# Nanobody mutations against a bacterial DUF4280 domain-containing protein

Target sequence: MPQKITEKAVLQCDKGTIETQLTVTSQNFFYIENKAIATERDKEPNINIQPLGLCKLKPFSGGYRPCMPAPLLWKQTAEKDELNGHKILLDTSFCPCATGGTIKVVDKGHKESHELE

Starting nanobody, numbered sequentially: QVQLVESGGGLVQAGGSLRLSCAASGYTDGIYAMGWFRQAPGKEREGVAAMRYVNGRLLYADSVKGRFTISRDKGKNTVYLQMDSLKPEDTATYYCAALARDSSGKIRIHWGQGTQVTVSS

In silico complex, binder last:
């Protein structure tokens, strides 16, 4: 039941304060609803994954320091589906951050999942 | 049970041309795109050309722009890759791929078995 995710998938870090949208740069050949399908390569900080607000693991006088995303690598990617040699991301995929948080997908970016049945 | 059958590969001299074909069958309605990918030994599979069926938009890798042309048969799910001005670095196994709905209704990337293209100097 995991679903492929695309450009504009919504990301959340368990230590962040806001959500952000995924930007896909790893391939531009296949799309769902005019949004490029995401791959495990889409993990570059400030390109694919924008800051998720403040980081609750970096306390600072008066609050927290800004998120500086440090994605390691995507986990629980597709077993078989790949593009350009890279596994496709799923709505169950997650990406640990070197600071200590975990980046998860909270919206896949498209609605085609209703047709999997 | 989506099936993709490639043909048209072979051995050709540098500067020559080949035309690859890929016929799709066993799909339900909802082929969204078809394209060509290639893989040289020891390298990752890379995209070469694709066509989005919704609007006919064509996409090419920079390394093949101006030399390769993707097209399709109107009314059939067959795509072609016209490869002109071939270079030895174009040597690879060429795979057809389709973004299409399978019999369970799931959108998947379907791959052909590949056809070899060898460009000799």
């Amino acid at each position: 039941m995991p679903q492929k995710i695309t450009e504009k998938a919504v990301l959340q870090c368990d230590k962040g304060t806001i959500e952000t949208q995924l930007t896909v740069t790893s391939q531009n050949f296949f799309y769902i609803e005019n949004k490029a399908i995401a791959t495990e390569r889409d993990k570059e900080p400030n390109i694919n994954i924008q800051p998720l607000g403040l980081c609750k693991l970096k306390p600072f006088s008066g609050g927290y320091r800004p998120c500086m995303p440090a994605p390691l690598l995507w986990k629980q990617t597709a077993e078989k589906d790949e593009l350009n040699g890279h596994k496709i991301l799923l709505d169950t995929s997650f990406c640990p951050c070197a600071t200590g948080g975990t980046i998860k997908v909270v919206d896949k970016g498209h609605k085609e999942s209703h047709e999997l049945e | 049970q989506v099936q993709l059958v490639e043909s048209g590969g072979g051995l050709v001299q540098a500067g020559g041309s080949l035309r690859l074909s890929c016929a799709a069958s066993g799909y339900t309605d909802g082929i969204y795109a078809m394209g060509w990918f290639r893989q040289a030994p020891g390298k990752e599979r890379e995209g070469v050309a694709a066509m989005r069926y919704v609007n006919g938009r064509l996409l090419y890798a920079d390394s093949v722009k101006g030399r390769f042309t993707i097209s399709r048969d109107k009314g059939k799910n067959t795509v072609y890759l016209q490869m002109d001005s071939l270079k030895p670095e174009d040597t690879a196994t060429y795979y057809c791929a389709a973004l299409a709905r399978d019999s369970s209704g799931k959108i998947r990337i379907h791959w052909g078995q590949g056809t070899q293209v060898t460009v000799s100097s």

All structures and effects on binding described here were computed, not measured.

## R101K and K106V

Together, these CDR3 mutations raised predicted affinity, and the variant became the template. R101 had formed salt bridges with target E112 and E115, whereas K101 found no steady partner in this model. V106 packed against target M1 in place of L116. Better nonpolar packing may have outweighed the lost bridges, but neither mutation was tested alone.

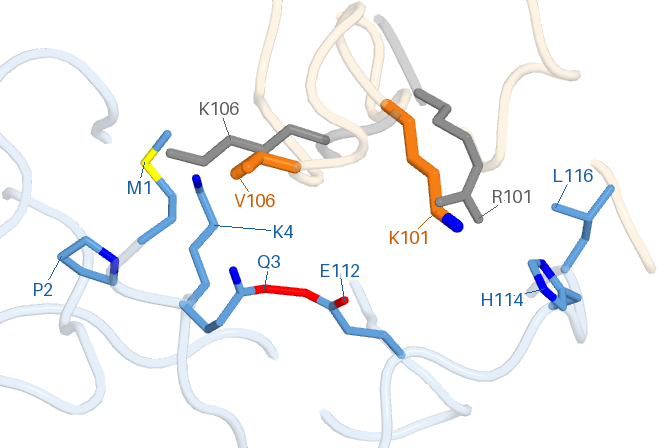
K106V and R101K near target M1, E112 and L116, with old side chains gray, new ones orange and target residues blue. Dashes in these pictures mark polar contacts in a single prediction; the description keeps to bonds found in a majority of the models.

## I109W

Predicted binding was much weaker with I109W in CDR3, so the template stayed. I109 had nestled against target F30, L83 and I88, with a backbone hydrogen bond to D81. The variant could not be docked reliably, perhaps because tryptophan was too bulky for this hydrophobic patch.

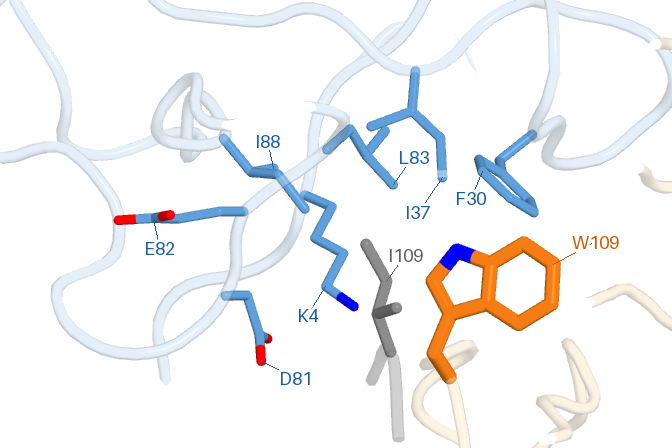
I109W beside target F30, L83 and I88.

## A33S

A33S in CDR1 was predicted to strengthen binding and was carried forward. Serine kept alanine's packing on target F30 and added a hydrogen bond to the backbone of target Y31, probably because a hydroxyl supplies polarity with little bulk. Binder Y32, F37 and N55 also gained contacts, with target E112, F29 and N34 respectively.

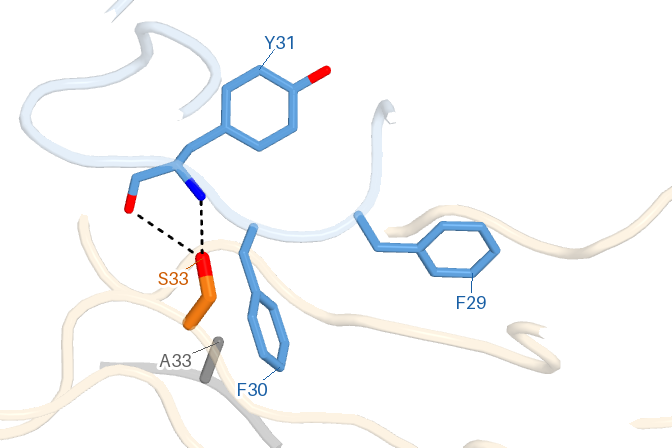
A33S beside target F29, F30 and Y31.

## A98Q and L99V

This CDR3 pair gave a far poorer predicted binder and was dropped. A98 had only grazed target F30, and Q98 made no lasting contact. The shorter V99 kept target F30 and I37 but no longer reached I32, while binder Y32 lost target E112. Thinner hydrophobic packing may have contributed.

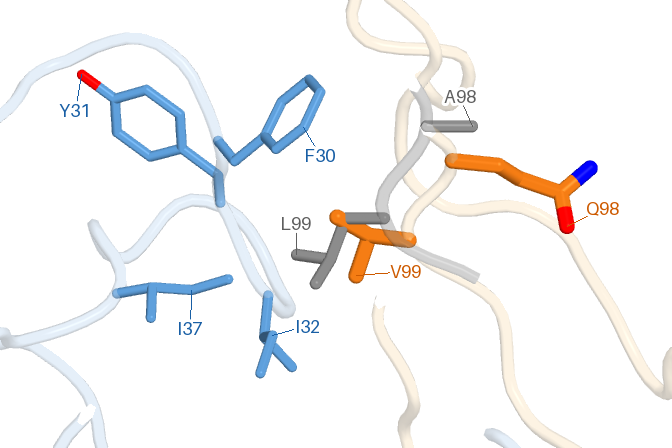
L99V and A98Q near target F30, I32 and I37.

## Y32H and I109Y

Predicted affinity fell sharply with these mutations, and neither was kept. In CDR1, Y32 had packed against and hydrogen-bonded to target E112. With no trustworthy model of the complex, the new contacts were unknown, although tyrosine may have crowded position 109 as tryptophan seemed to.

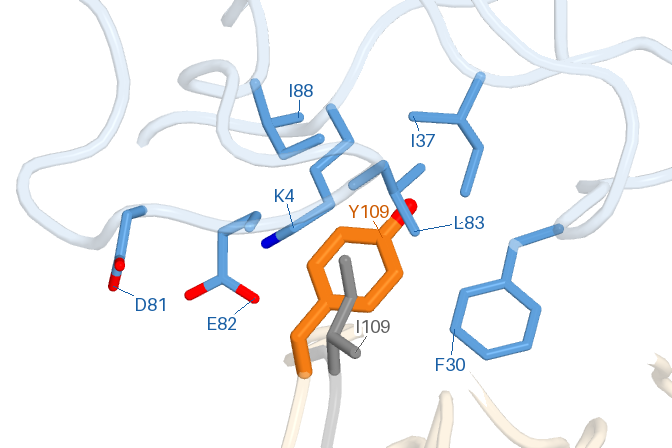
I109Y near target F30, L83 and I88.

## S33M and I109W

The combination was computed to be strongly unfavorable and was discarded. Methionine removed the hydroxyl that had bonded to the target Y31 backbone, and no dependable binding arrangement emerged. Since I109W alone had been very costly, the result said little about S33M.

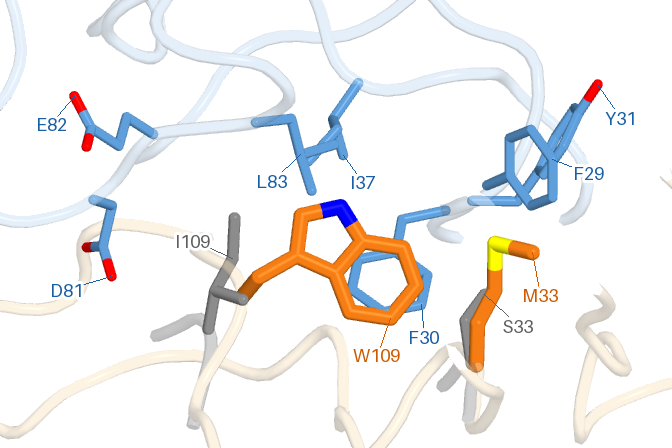
I109W and S33M, overlaid on the template's pose, near target F30, Y31 and L83.

## Y32F and R52T

Predicted binding became much stronger, making this variant the new template. F32 still packed on target E112, without tyrosine's hydrogen bond. In CDR2, T52 kept arginine's packing on target Y31 but gave up its hydrogen bond to N34. Binder R57 now packed on target Y31 and bonded to N34, suggesting that the smaller threonine made room for it. The credit belonged to the pair.

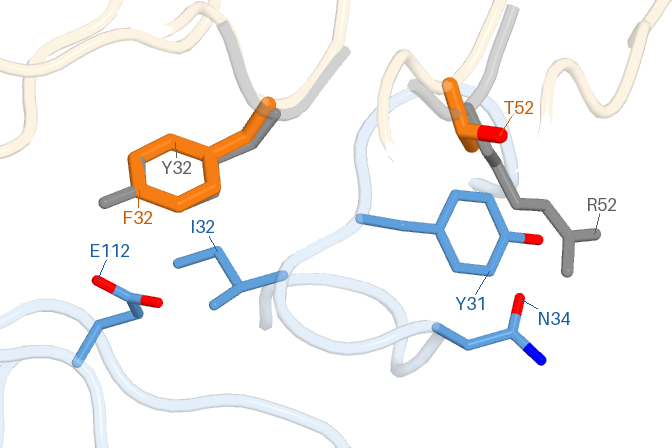
Y32F and R52T near target Y31, N34 and E112.

## S104R and I109F

These CDR3 mutations greatly lowered predicted affinity and were not retained. S104 had brushed target H114 and L116, and R104 brushed only L116. F109 kept isoleucine's partners, but binder S33 lost its hydrogen bond to target Y31, hinting that the ring had shifted the interface.

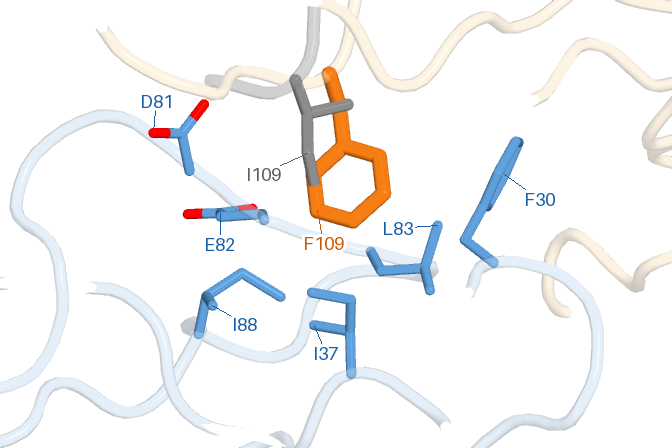
I109F beside target F30, D81, L83 and I88.

## S104M

S104M left predicted binding essentially unchanged, and serine stayed. Methionine made no steady contact where serine had skimmed the target's edge. Binder R57 lost its hydrogen bond to target N34 at no evident cost.

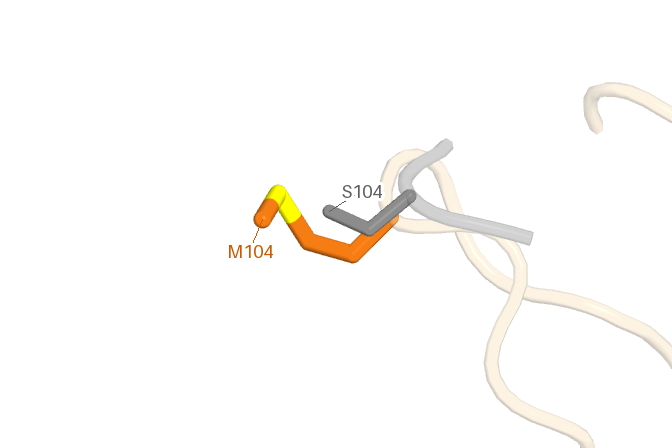
S104M, with no target residue close enough to be drawn.

## S104W

This mutation was also computed to be neutral, and the template stood. Tryptophan only skirted target E115 and L116. Position 104 was apparently too peripheral for a large hydrophobic side chain to help.

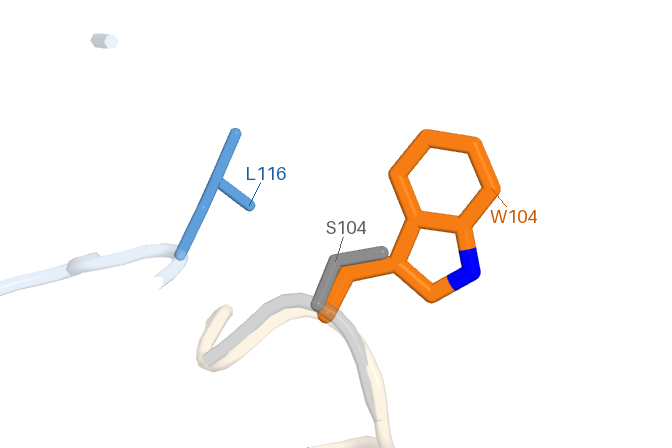
S104W near target L116.

## L59I and L99I

The double mutant was a much poorer predicted binder and was set aside. I59 in CDR2 still packed on target F29 and Y31, and I99 on F30, I32 and I37, so their contacts did not explain the drop. Binder S33 lost its hydrogen bond to target Y31, possibly because branching closer to the backbone altered the fit.

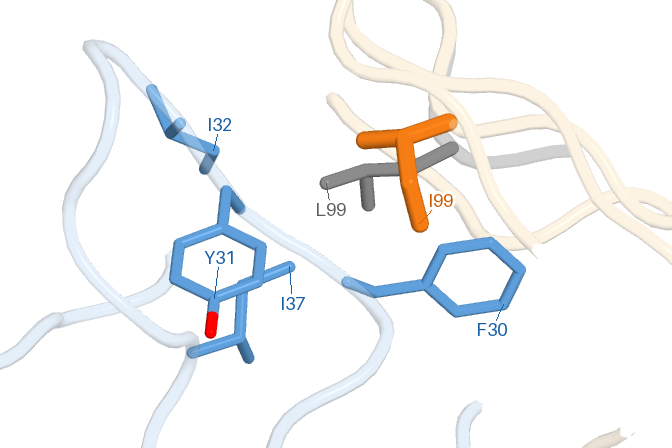
L99I beside target F30, I32 and I37.

## I109F

On its own, I109F was predicted to weaken binding greatly, so isoleucine remained. The ring kept the old partners and added target K4 and I37. However, binder S33 and T52 lost their contacts with target Y31, and V106 lost target H114. The extra bulk probably disturbed the fit elsewhere, and it could account for the earlier result with S104R.

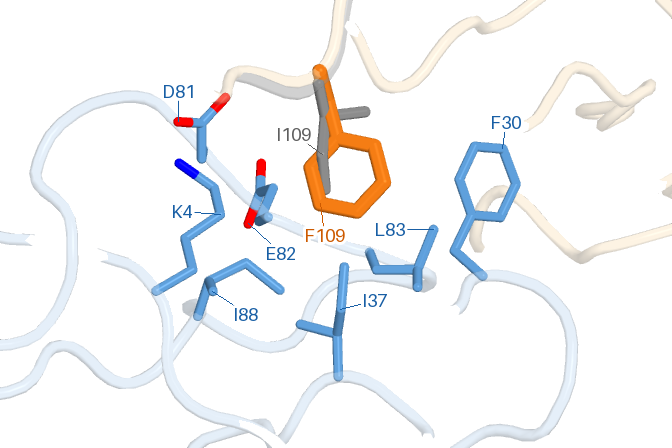
I109F among target K4, F30, I37 and L83.

## D29S and T52R

Predicted affinity fell, and the template was unchanged. D29S in CDR1 removed a negative charge near target E117, which would ordinarily relieve repulsion. The restored R52 bonded to target N34 again, while binder R57 lost target Y31 and N34, and binder L59 lost Y31. This supported, without proving, the idea that a small residue at 52 lets its neighbors pack better.

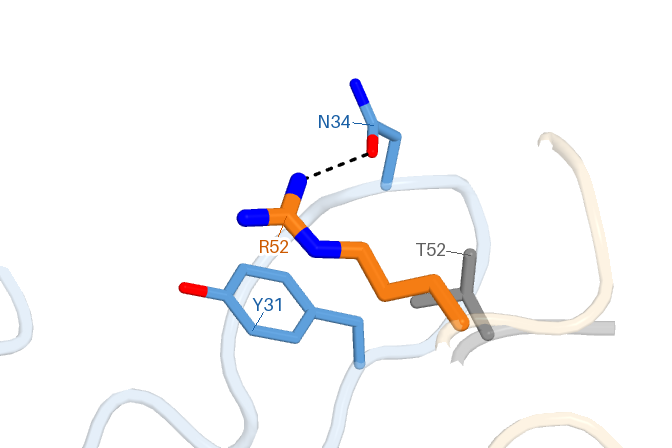
T52R beside target Y31 and N34.

## S33N

S33N was computed to be unfavorable and was not adopted. Asparagine kept serine's contacts and added a hydrogen bond to the target F29 backbone. Yet binder R57 lost target Y31 and N34, and L99 lost target I32, suggesting that even modest extra bulk displaced neighbors.

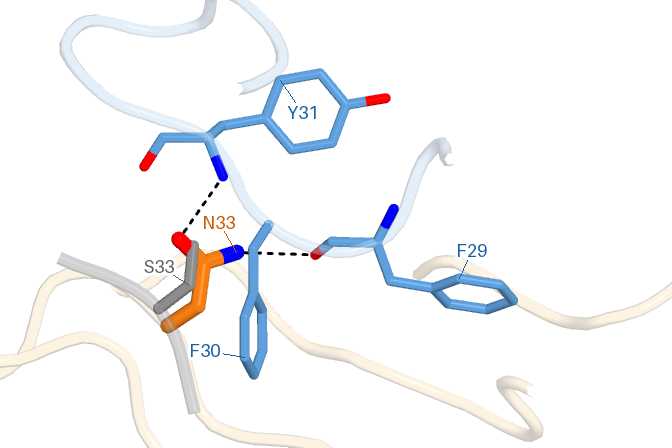
S33N beside target F29, F30 and Y31.

## N55Y and I109Q

Predicted binding was far weaker, and both mutations were dropped. In CDR2, Y55 packed on target E33 and N34, where asparagine had made only glancing contact with N34. Q109 kept target F30 and bonded to the E82 backbone but lost D81, L83 and I88. A polar amide on this hydrophobic patch was the likelier cause.

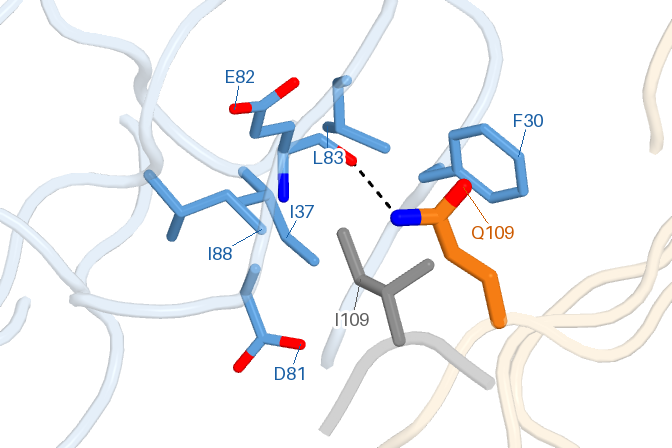
I109Q near target F30, E82, L83 and I88.

## F32L and S33I

This CDR1 pair lowered predicted affinity and was not carried forward. L32 lost the ring's packing on target E112. I33 packed on target F30 and Y31 but lacked serine's hydrogen bond, and binder R108 lost its salt bridge to target D81. Any of these losses could have mattered.

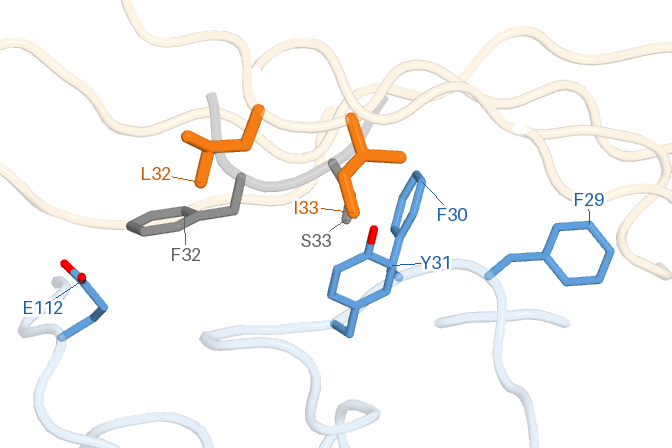
S33I and F32L near target F30, Y31 and E112.

## What the predictions favor

The best design carried Y32F, A33S, R52T, R101K and K106V and was a far better predicted binder than the start.

Its sequence: QVQLVESGGGLVQAGGSLRLSCAASGYTDGIFSMGWFRQAPGKEREGVAAMTYVNGRLLYADSVKGRFTISRDKGKNTVYLQMDSLKPEDTATYYCAALAKDSSGVIRIHWGQGTQVTVSS

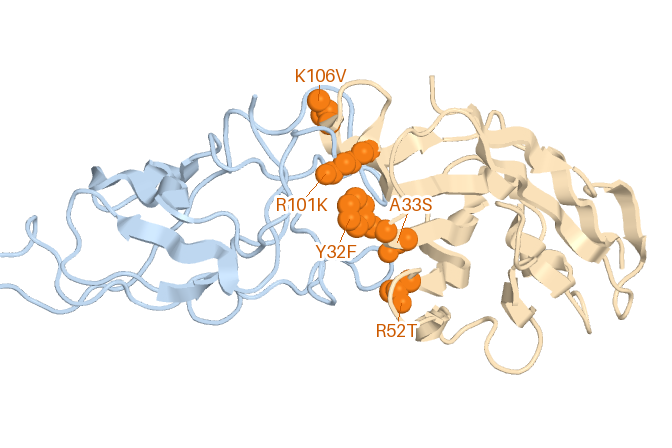
The whole final complex, with the target pale blue, the nanobody pale orange and side chains changed from the start as orange spheres.

The modelled interface centered on target F29, F30 and Y31, with I32, I37, L83 and I88 extending the hydrophobic surface. The predictions favored covering it with binder I109, L99 and L59, supported by framework F37. At binder position 33 they preferred a small hydroxyl-bearing side chain that could bond to the target Y31 backbone.

They also favored, as pairs, F32 against target E112 with a small T52 beside R57, and K101 with a nonpolar V106. In the final model, binder K101 and R108 formed salt bridges with target E112 and D81, respectively. Position 104 tolerated bulk but gained nothing from it.

The predictions argued against aromatic residues at 109 and side chains larger than serine at 33, and less conclusively against a polar residue at 109 or replacing the leucines at 59 and 99. Added contacts did not help predicted binding when neighboring residues lost their fit.